Researcher: The target is the rRNA maturation RNase YbeY from Candidatus Berkelbacteria.

Target sequence: MIYWHNRTKYNLTQETKSKTGQISRALLADSKKHFIIDVSIVSRTEIKKLNQKYRQKDQATDVLSFSVFNNLSEIAKIDAPALLGEIVICADFVKIENDLTRLFEHGLNHLIGKHHQE

Starting nanobody, with each chain numbered sequentially: QVKLEESGGGLVQAGGSLRLSCAASERIRNLFSMAWFRQAPGAEREFVAVIGWLLGNTYYADSVKGRFTISRDNAKVTVYLQMNNLKREDTAVYFCAVSTKPGWRIFEKDYAYWGQGTQVTVSS

Co-folded model of the target and the binder:
């Protein structure tokens, strides 16, 4: 389940919500748990503040993710619906729909520990 | 020393409302989120609600969703819990907590600062 928090004027379409839902089901297919993912679409100013406060980097970035779990073994122990974490996407870095779905997938891979250069 | 002070607890009849407050005594470095937990007699402490500090995103335990509302005042470093349609099962000591870990958290081990708790008692 994906909870969207659009804090910008970006036009978040049902098609985009459907595509990100498909991506999440594919990446989480081996689990029978109901996962919750919080996604915020924010301004350049907002993501810069987050990056400064939580990453100590005074610059904007395209996506940030904040994992609830440290590793997959913690996830496997949960008996109830599990919050995986938060993905924060900067609207300024989204020029086409595929940019949003790509940034979402990258953030989700980070939340579940599947990333290449993190 | 950072202290968290809860207030607003008390005795209320079923179906009633209460508003809890929790204020930090001073600024907290690396404040990521503030949350409410509760502990009924003889039970483990359980998660109730959490609010992310910068963006204000919220998450609720299923048992309170739709009845409880968490909110914040960033300037006062204060979190609130509006509790509506209270049930006997909501009777517990309610604790405020602060996480200094990234992301919002639902497990008590992830919380660095805790209040002393405020009693909420719901009579039938």
């Amino acid at each position: 389940m994906i909870y969207w928090h659009n804090r910008t004027k970006y036009n978040l379409t049902q098609e985009t919500k459907s595509k990100t839902g498909q991506i999440s089901r594919a990446l989480l297919a081996d689990s029978k748990k109901h996962f919750i993912i919080d996604v915020s679409i924010v301004s350049r100013t907002e993501i810069k503040k987050l990056n400064q406060k939580y990453r100590q980097k005074d610059q904007a970035t395209d996506v940030l993710s904040f994992s609830v779990f440290n590793n997959l073994s913690e996830i496997a122990k949960i008996d109830a619906p599990a919050l995986l974490g938060e993905i924060v996407i900067c609207a300024d870095f989204v020029k086409i729909e595929n940019d949003l779905t790509r940034l979402f997938e990258h953030g989700l891979n980070h939340l579940i520990g599947k990333h290449h250069q993190e | 020393q950072v202290k968290l002070e809860e207030s607003g607890g008390g005795l209320v009849q079923a179906g009633g409302s209460l508003r809890l407050s929790c204020a930090a005594s001073e600024r907290i470095r690396n404040l990521f989120s503030m949350a409410w937990f509760r502990q009924a007699p003889g039970a483990e402490r359980e998660f109730v609600a959490v609010i992310g500090w910068l963006l204000g995103n919220t998450y609720y335990a299923d048992s309170v969703k739709g009845r409880f509302t968490i909110s914040r005042d960033n300037a006062k470093v204060t979190v609130y819990l509006q509790m509506n349609n209270l049930k006997r099962e909501d009777t517990a000591v309610y604790f405020c907590a602060v996480s200094t870990k990234p992301g919002w958290r639902i497990f008590e081990k992830d919380y660095a600062y805790w209040g002393q708790g405020t009693q909420v008692t719901v009579s039938s």

Modeller: Every structure and binding outcome here comes from prediction, not measurement.

Researcher: Binder Y59 in CDR2 has no stable target contact, and G103 in CDR3 grazes target F66 and E86. What would you expect from Y59E/G103S?

Modeller: Expect weaker binding, likely. No reliable pose emerges, so contacts cannot show which edit is responsible. The starting design remains the template.

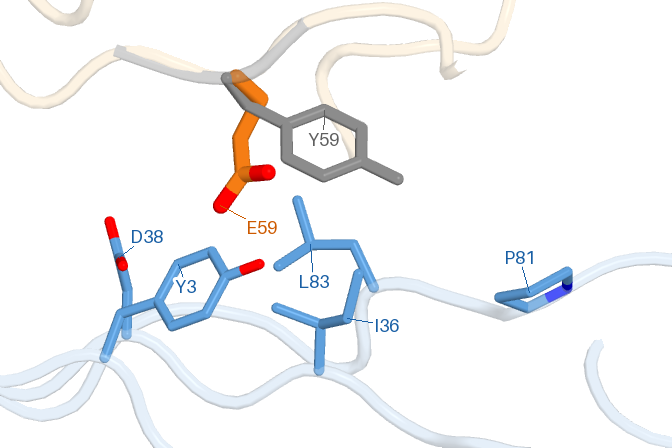
Y59E overlaid on the template pose near target I36, D38 and L83, with the old side chain gray, the new one orange and target residues blue. The close-ups each come from a single predicted structure, whose polar contacts are dashed; only those that persist from model to model count as bonds in the text.

Researcher: N30F/Y59L changes binder Y59 again, plus N30 in CDR1, which brushes target K53. Does it strengthen or weaken the complex?

Modeller: It is predicted to weaken it, leaving the binder's placement uncertain. Both variants so far remove Y59, so the tyrosine may matter, but neither isolates it.

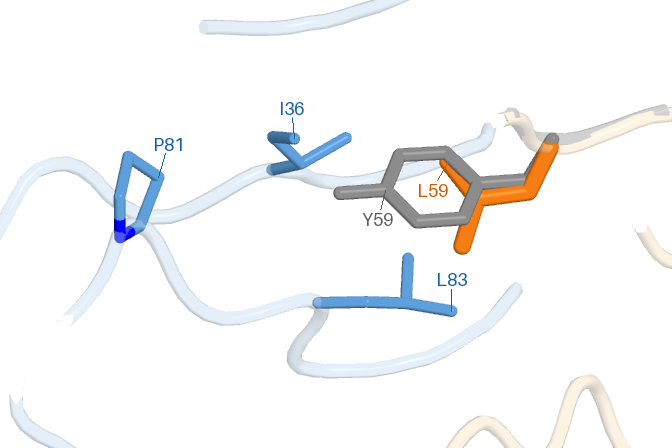
Y59L overlaid on the template pose, beside target I36, P81 and L83.

Researcher: Binder L55 in CDR2 rests against target R7, V42 and L50, and its backbone hydrogen-bonds to R7. Should L55A bind worse than the template?

Modeller: Yes, it is predicted to bind worse, with no dependable pose. Alanine can still make a backbone bond, so the likely cost is the nonpolar bulk covering that patch.

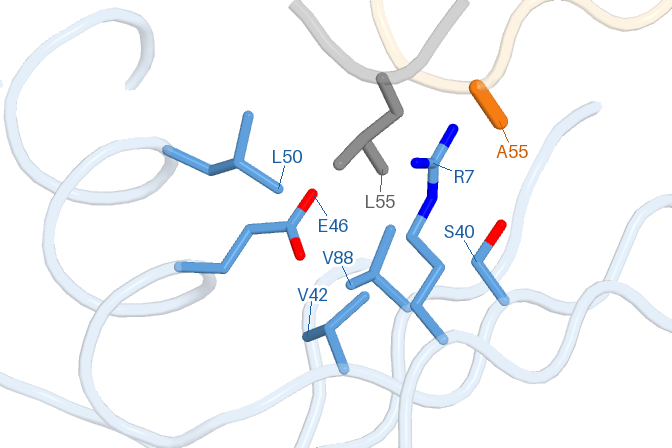
L55A with target R7, V42, L50 and V88.

Researcher: Binder L54 touches target L50, while binder W104 lies against target D38, L83 and E86 and hydrogen-bonds to E86. Will L54I/W104L let the binder engage more strongly?

Modeller: No, about as strongly in the prediction, so the template stays. I54 touches target L50 and K53. L104 keeps target L83 and E86, bonding to E86 through its backbone, while binder L31 loses its backbone bond to target Y54. The tryptophan seems replaceable, although the edits could offset each other.

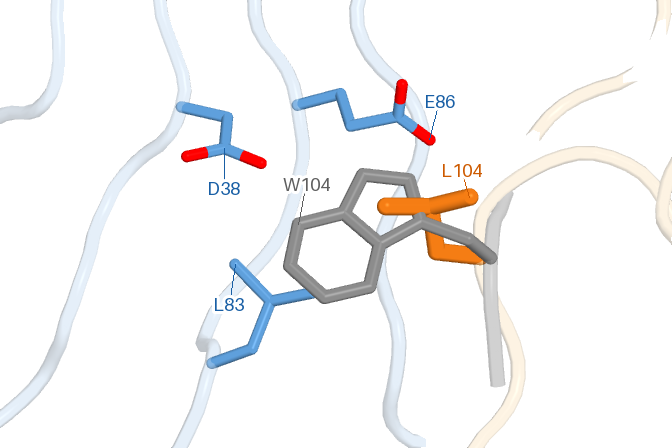
W104L with target D38, L83 and E86.

Researcher: Binder D110 in CDR3 has no lasting contact with the target. What would you expect from D110W?

Modeller: Expect weaker binding, likely. There is no trustworthy pose to explain it. A large ring replacing a small acid might disturb the shape of CDR3.

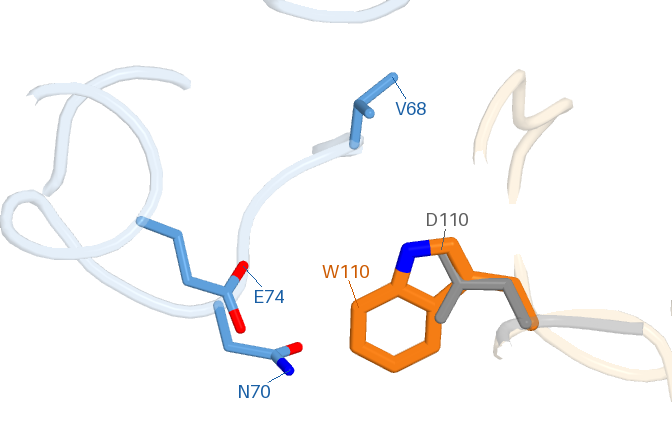
D110W overlaid on the template pose, near target V68, N70 and E74.

Researcher: Binder L31 in CDR1 hydrogen-bonds through its backbone to target Y54, and binder K101 has no regular partner on the target. Does L31A/K101Q strengthen or weaken the complex?

Modeller: It weakens the modelled complex, and the pose is unresolved. The leucine may help position CDR1, but its effect cannot be separated from losing the lysine.

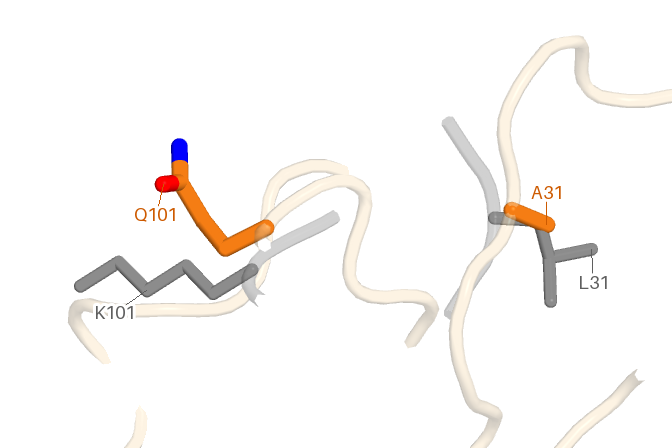
L31A/K101Q, with no target residue near enough to draw.

Researcher: L55P replaces the binder leucine that covers target R7, V42 and L50 and bonds to R7. Should this variant bind worse than the template?

Modeller: Yes, the prediction is worse, without a convincing pose. Proline restricts the backbone and, like alanine, lacks leucine's reach. Both results suggest that this patch needs a sizeable nonpolar side chain.

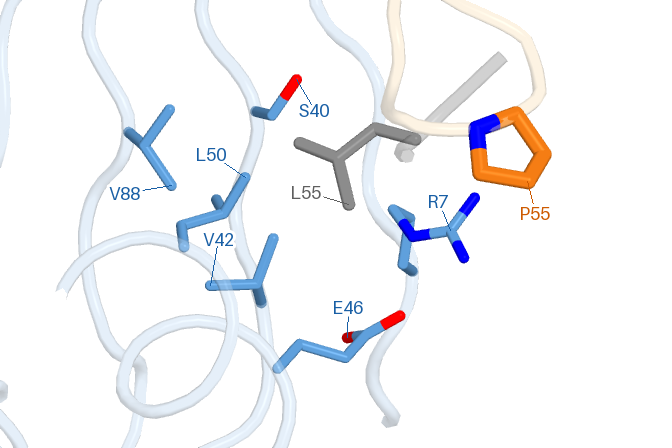
L55P overlaid on the template pose, with target R7, V42 and L50.

Researcher: Binder K101 makes no persistent contact, and F107 in CDR3 leans on target I78. Will K101R/F107L let the binder engage more strongly?

Modeller: Yes, more strongly by prediction, and it becomes the template. Neither new residue holds a target contact, but binder F32 gains target F66 and binder W104 gains target I36. The benefit may be indirect, through how the loops settle, and neither edit can take sole credit.

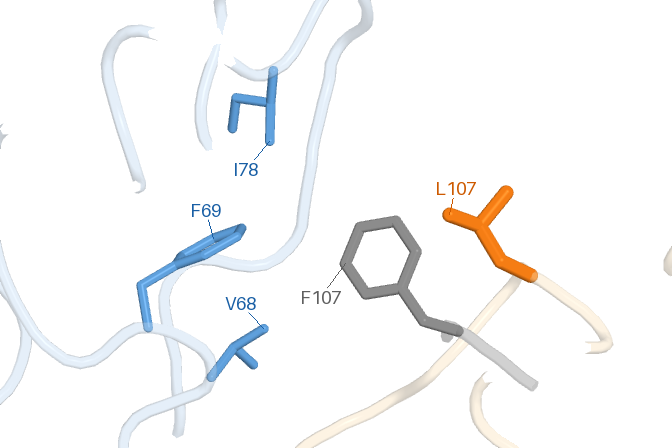
F107L with target V68, F69 and I78.

Researcher: Binder L54 now sits against target L50, Y54 and F66, and binder L31 keeps its backbone bond to target Y54. What would you expect from L31A/L54V?

Modeller: Expect much weaker binding, with no reliable placement. The shorter valine may fit poorly, but L31A also appears in an earlier weaker variant, so either could contribute.

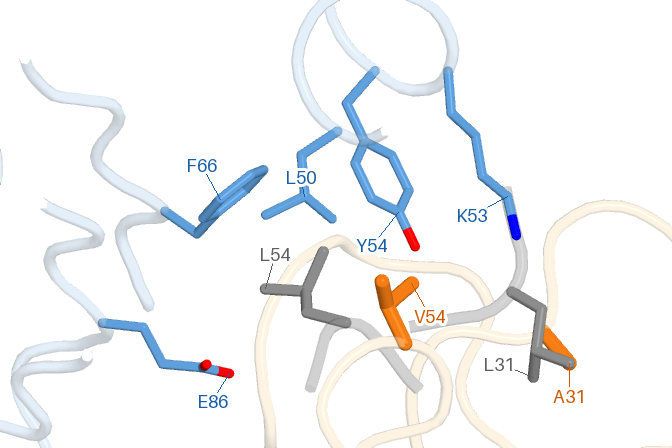
L31A/L54V with target L50, K53, Y54 and F66.

Researcher: Binder W104 now contacts target I36, D38 and L83. Does W104R strengthen or weaken the complex?

Modeller: It weakens it in the prediction. R104 forms salt bridges with target D38 and E86, but the pose shifts. Binder R105 gains a bond to the backbone of target S67, binder L54 trades target F66 for K53, and binder L55 loses target V42 and V88. The lost nonpolar packing probably outweighs the charge pairing.

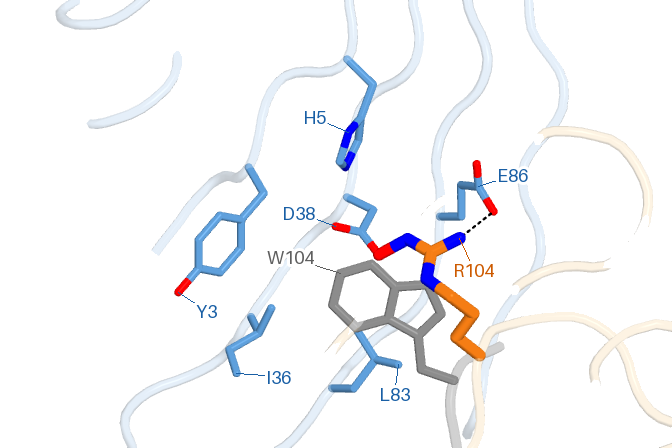
W104R with target I36, D38, L83 and E86.

Researcher: W104R/R105K replaces that same tryptophan along with binder R105, which rests on target V68. Should it bind worse than the template?

Modeller: No, it is predicted to bind better, and both edits carry forward. R104 again pairs with target D38 and E86. K105 still touches target V68 and hydrogen-bonds to N70 and the backbone of S67 and V68. As the pose shifts, binder F32 and L54 trade target F66 for K53, binder Y59 gains target L83, and binder L31 loses its bond to target Y54.

Since W104R alone is unfavorable, R105K makes the difference in this setting. The shorter lysine may fit that target loop while R104 reaches the acids.

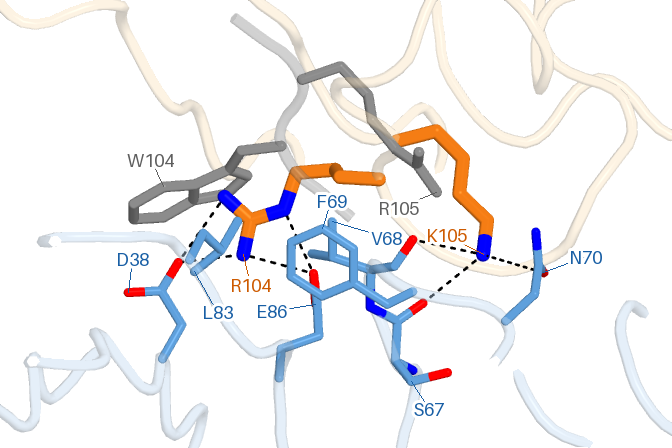
W104R/R105K with target D38, E86, S67, V68 and N70.

Researcher: Binder L54 touches target L50 and K53. Binder D110 now hydrogen-bonds to target N70, close to the like charge of target E74. Will L54I/D110N let the binder engage more strongly?

Modeller: No, far less strongly by prediction, and no clear pose emerges. Removing a possible repulsion sounds helpful, and isoleucine is tolerated in an earlier pair, so the contacts leave this unexplained.

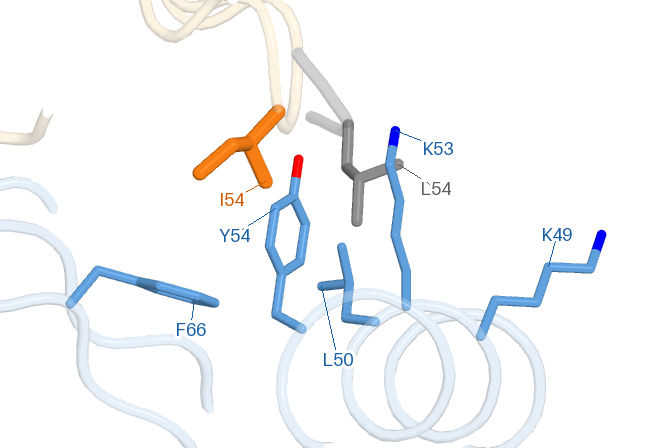
L54I with target L50, K53 and Y54.

Researcher: What would you expect from L54D, which puts an acid where the binder's leucine meets target L50 and K53?

Modeller: Expect much stronger binding, and this becomes the template. D54 keeps both contacts and adds a salt bridge to target K53. The edit stands alone, and the likely reason is that aspartate complements a positive charge that leucine can only lie beside.

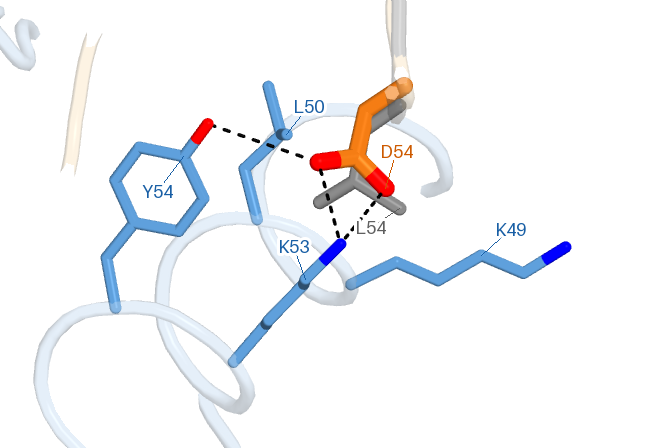
L54D with target K49, L50, K53 and Y54.

Researcher: Binder D54 holds that salt bridge, while binder R101 just skims target N70. Does D54L/R101K strengthen or weaken the complex?

Modeller: It weakens the predicted complex. L54 still touches target L50 and K53, and K101 still skims target N70, but the bridge is gone. That loss probably dominates, even though binder Y59 gains a bond to the backbone of target L83 and binder P102 gains target F66.

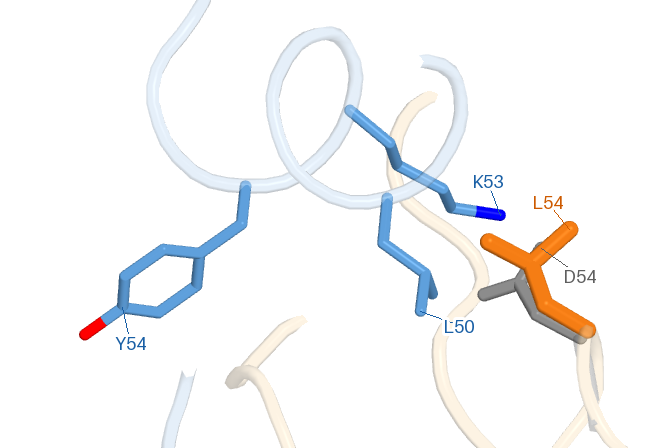
D54L with target L50, K53 and Y54.

Researcher: Binder D54 pairs with target K53, and binder D110 now only grazes target V68 and N70. Should D54I/D110T bind worse than the template?

Modeller: Yes, far worse in the prediction, with no settled pose. Isoleucine cannot form the salt bridge. Every variant replacing D110 also fares worse, so that aspartate may support the loop, though this pair cannot establish it.

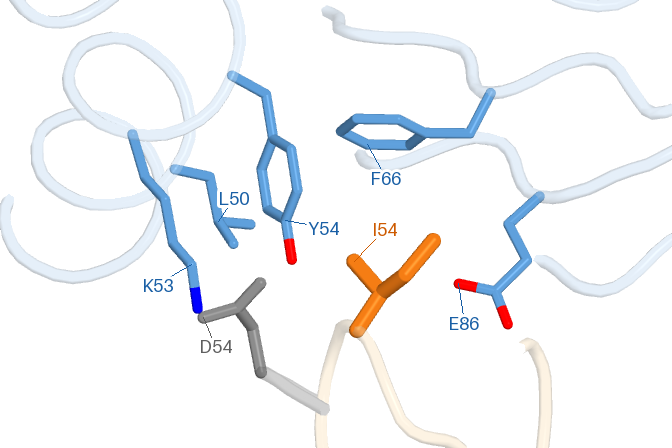
D54I with target L50, K53, Y54 and F66.

Researcher: Binder R104 bridges to target D38 and E86 and touches L83, while binder D54 bridges to target K53. Will D54V/R104L let the binder engage more strongly?

Modeller: No, it is predicted to engage far less strongly. V54 retains packing with target L50 and K53, and L104 touches target L83 and E86, with a backbone bond to E86. Binder L55 gains target V42, but binder N57 loses its bond to target E86 and binder K105 its packing against target V68. Nonpolar contact apparently cannot replace the salt bridges at both sites.

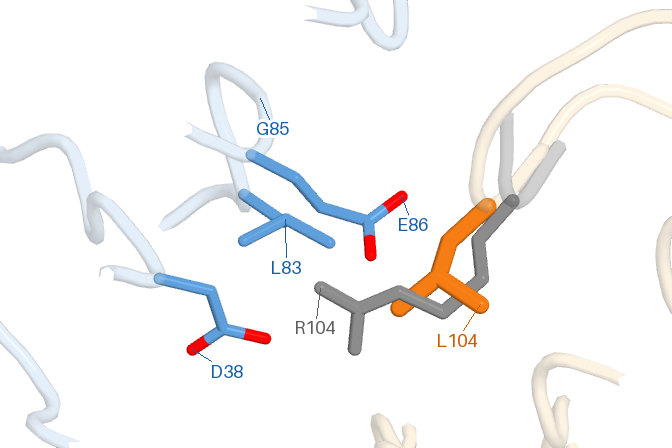
R104L with target D38, L83 and E86.

Researcher: Binder K109 forms a salt bridge with target E74, as binder R104 does with target D38 and E86. What would you expect from R104L/K109S?

Modeller: Expect much weaker binding. L104 makes the same contacts as in the previous variant, and S109 finds no stable partner. Binder N57 and K105 suffer the same losses, though binder P102 gains target F66. Removing both positive charges from these target acids is the probable cause, with each edit's share unknown.

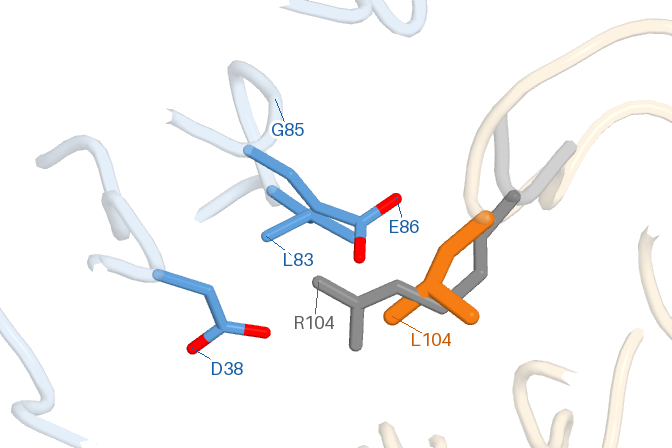
R104L beside target D38, L83, G85 and E86.

Researcher: Binder Y59 lies against target L83. Does Y59M strengthen or weaken the complex?

Modeller: It is predicted to weaken it. M59 still reaches target L83, but binder R104 no longer does. The rigid aromatic ring may organize this corner better than a flexible methionine.

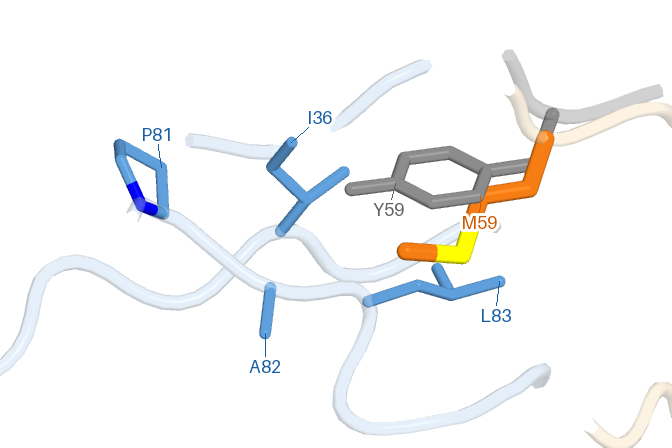
Y59M with target I36, P81, A82 and L83.

Researcher: Which design comes out best overall?

Modeller: The one carrying L54D/K101R/W104R/R105K/F107L. It is predicted to bind far better than the start, and its interface is modelled with confidence.

Final sequence: QVKLEESGGGLVQAGGSLRLSCAASERIRNLFSMAWFRQAPGAEREFVAVIGWDLGNTYYADSVKGRFTISRDNAKVTVYLQMNNLKREDTAVYFCAVSTRPGRKILEKDYAYWGQGTQVTVSS

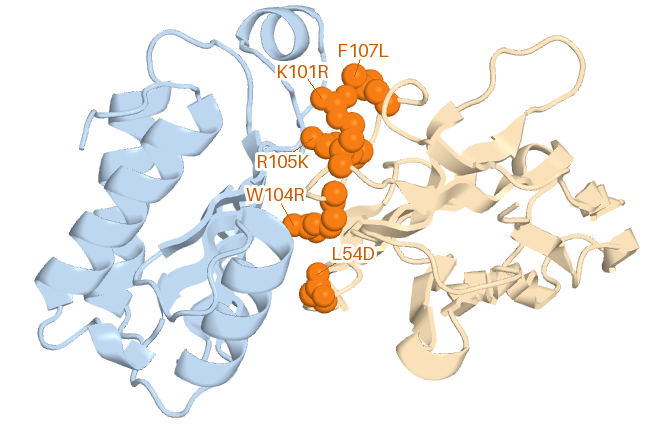
The whole final complex, with the target pale blue, the binder pale orange and side chains that differ from the start as orange spheres.

Researcher: What does this target want from a binder?

Modeller: The predictions favor matched charges: aspartate at binder 54 for target K53, arginine at 104 for target D38 and E86, and lysine at 109 for target E74. That arginine helps when accompanied by lysine at 105, which bonds to the backbone of target S67 and V68.

Around those charges, they favor leucine at binder 55 against target R7, L50 and V88, and tyrosine at 59 against target L83. The best model also places binder F32 against target K53 and Y54, binder I106 against target V68 and F69, and binder N57 in hydrogen bonds with target S40 and E86, although no variant probes those positions.

The predictions argue against alanine or proline at binder 55, against making the salt-bridging residues nonpolar, and against introducing R104 alone. They also suggest keeping binder L31 and D110: every variant replacing either fares worse, though most carry a second edit.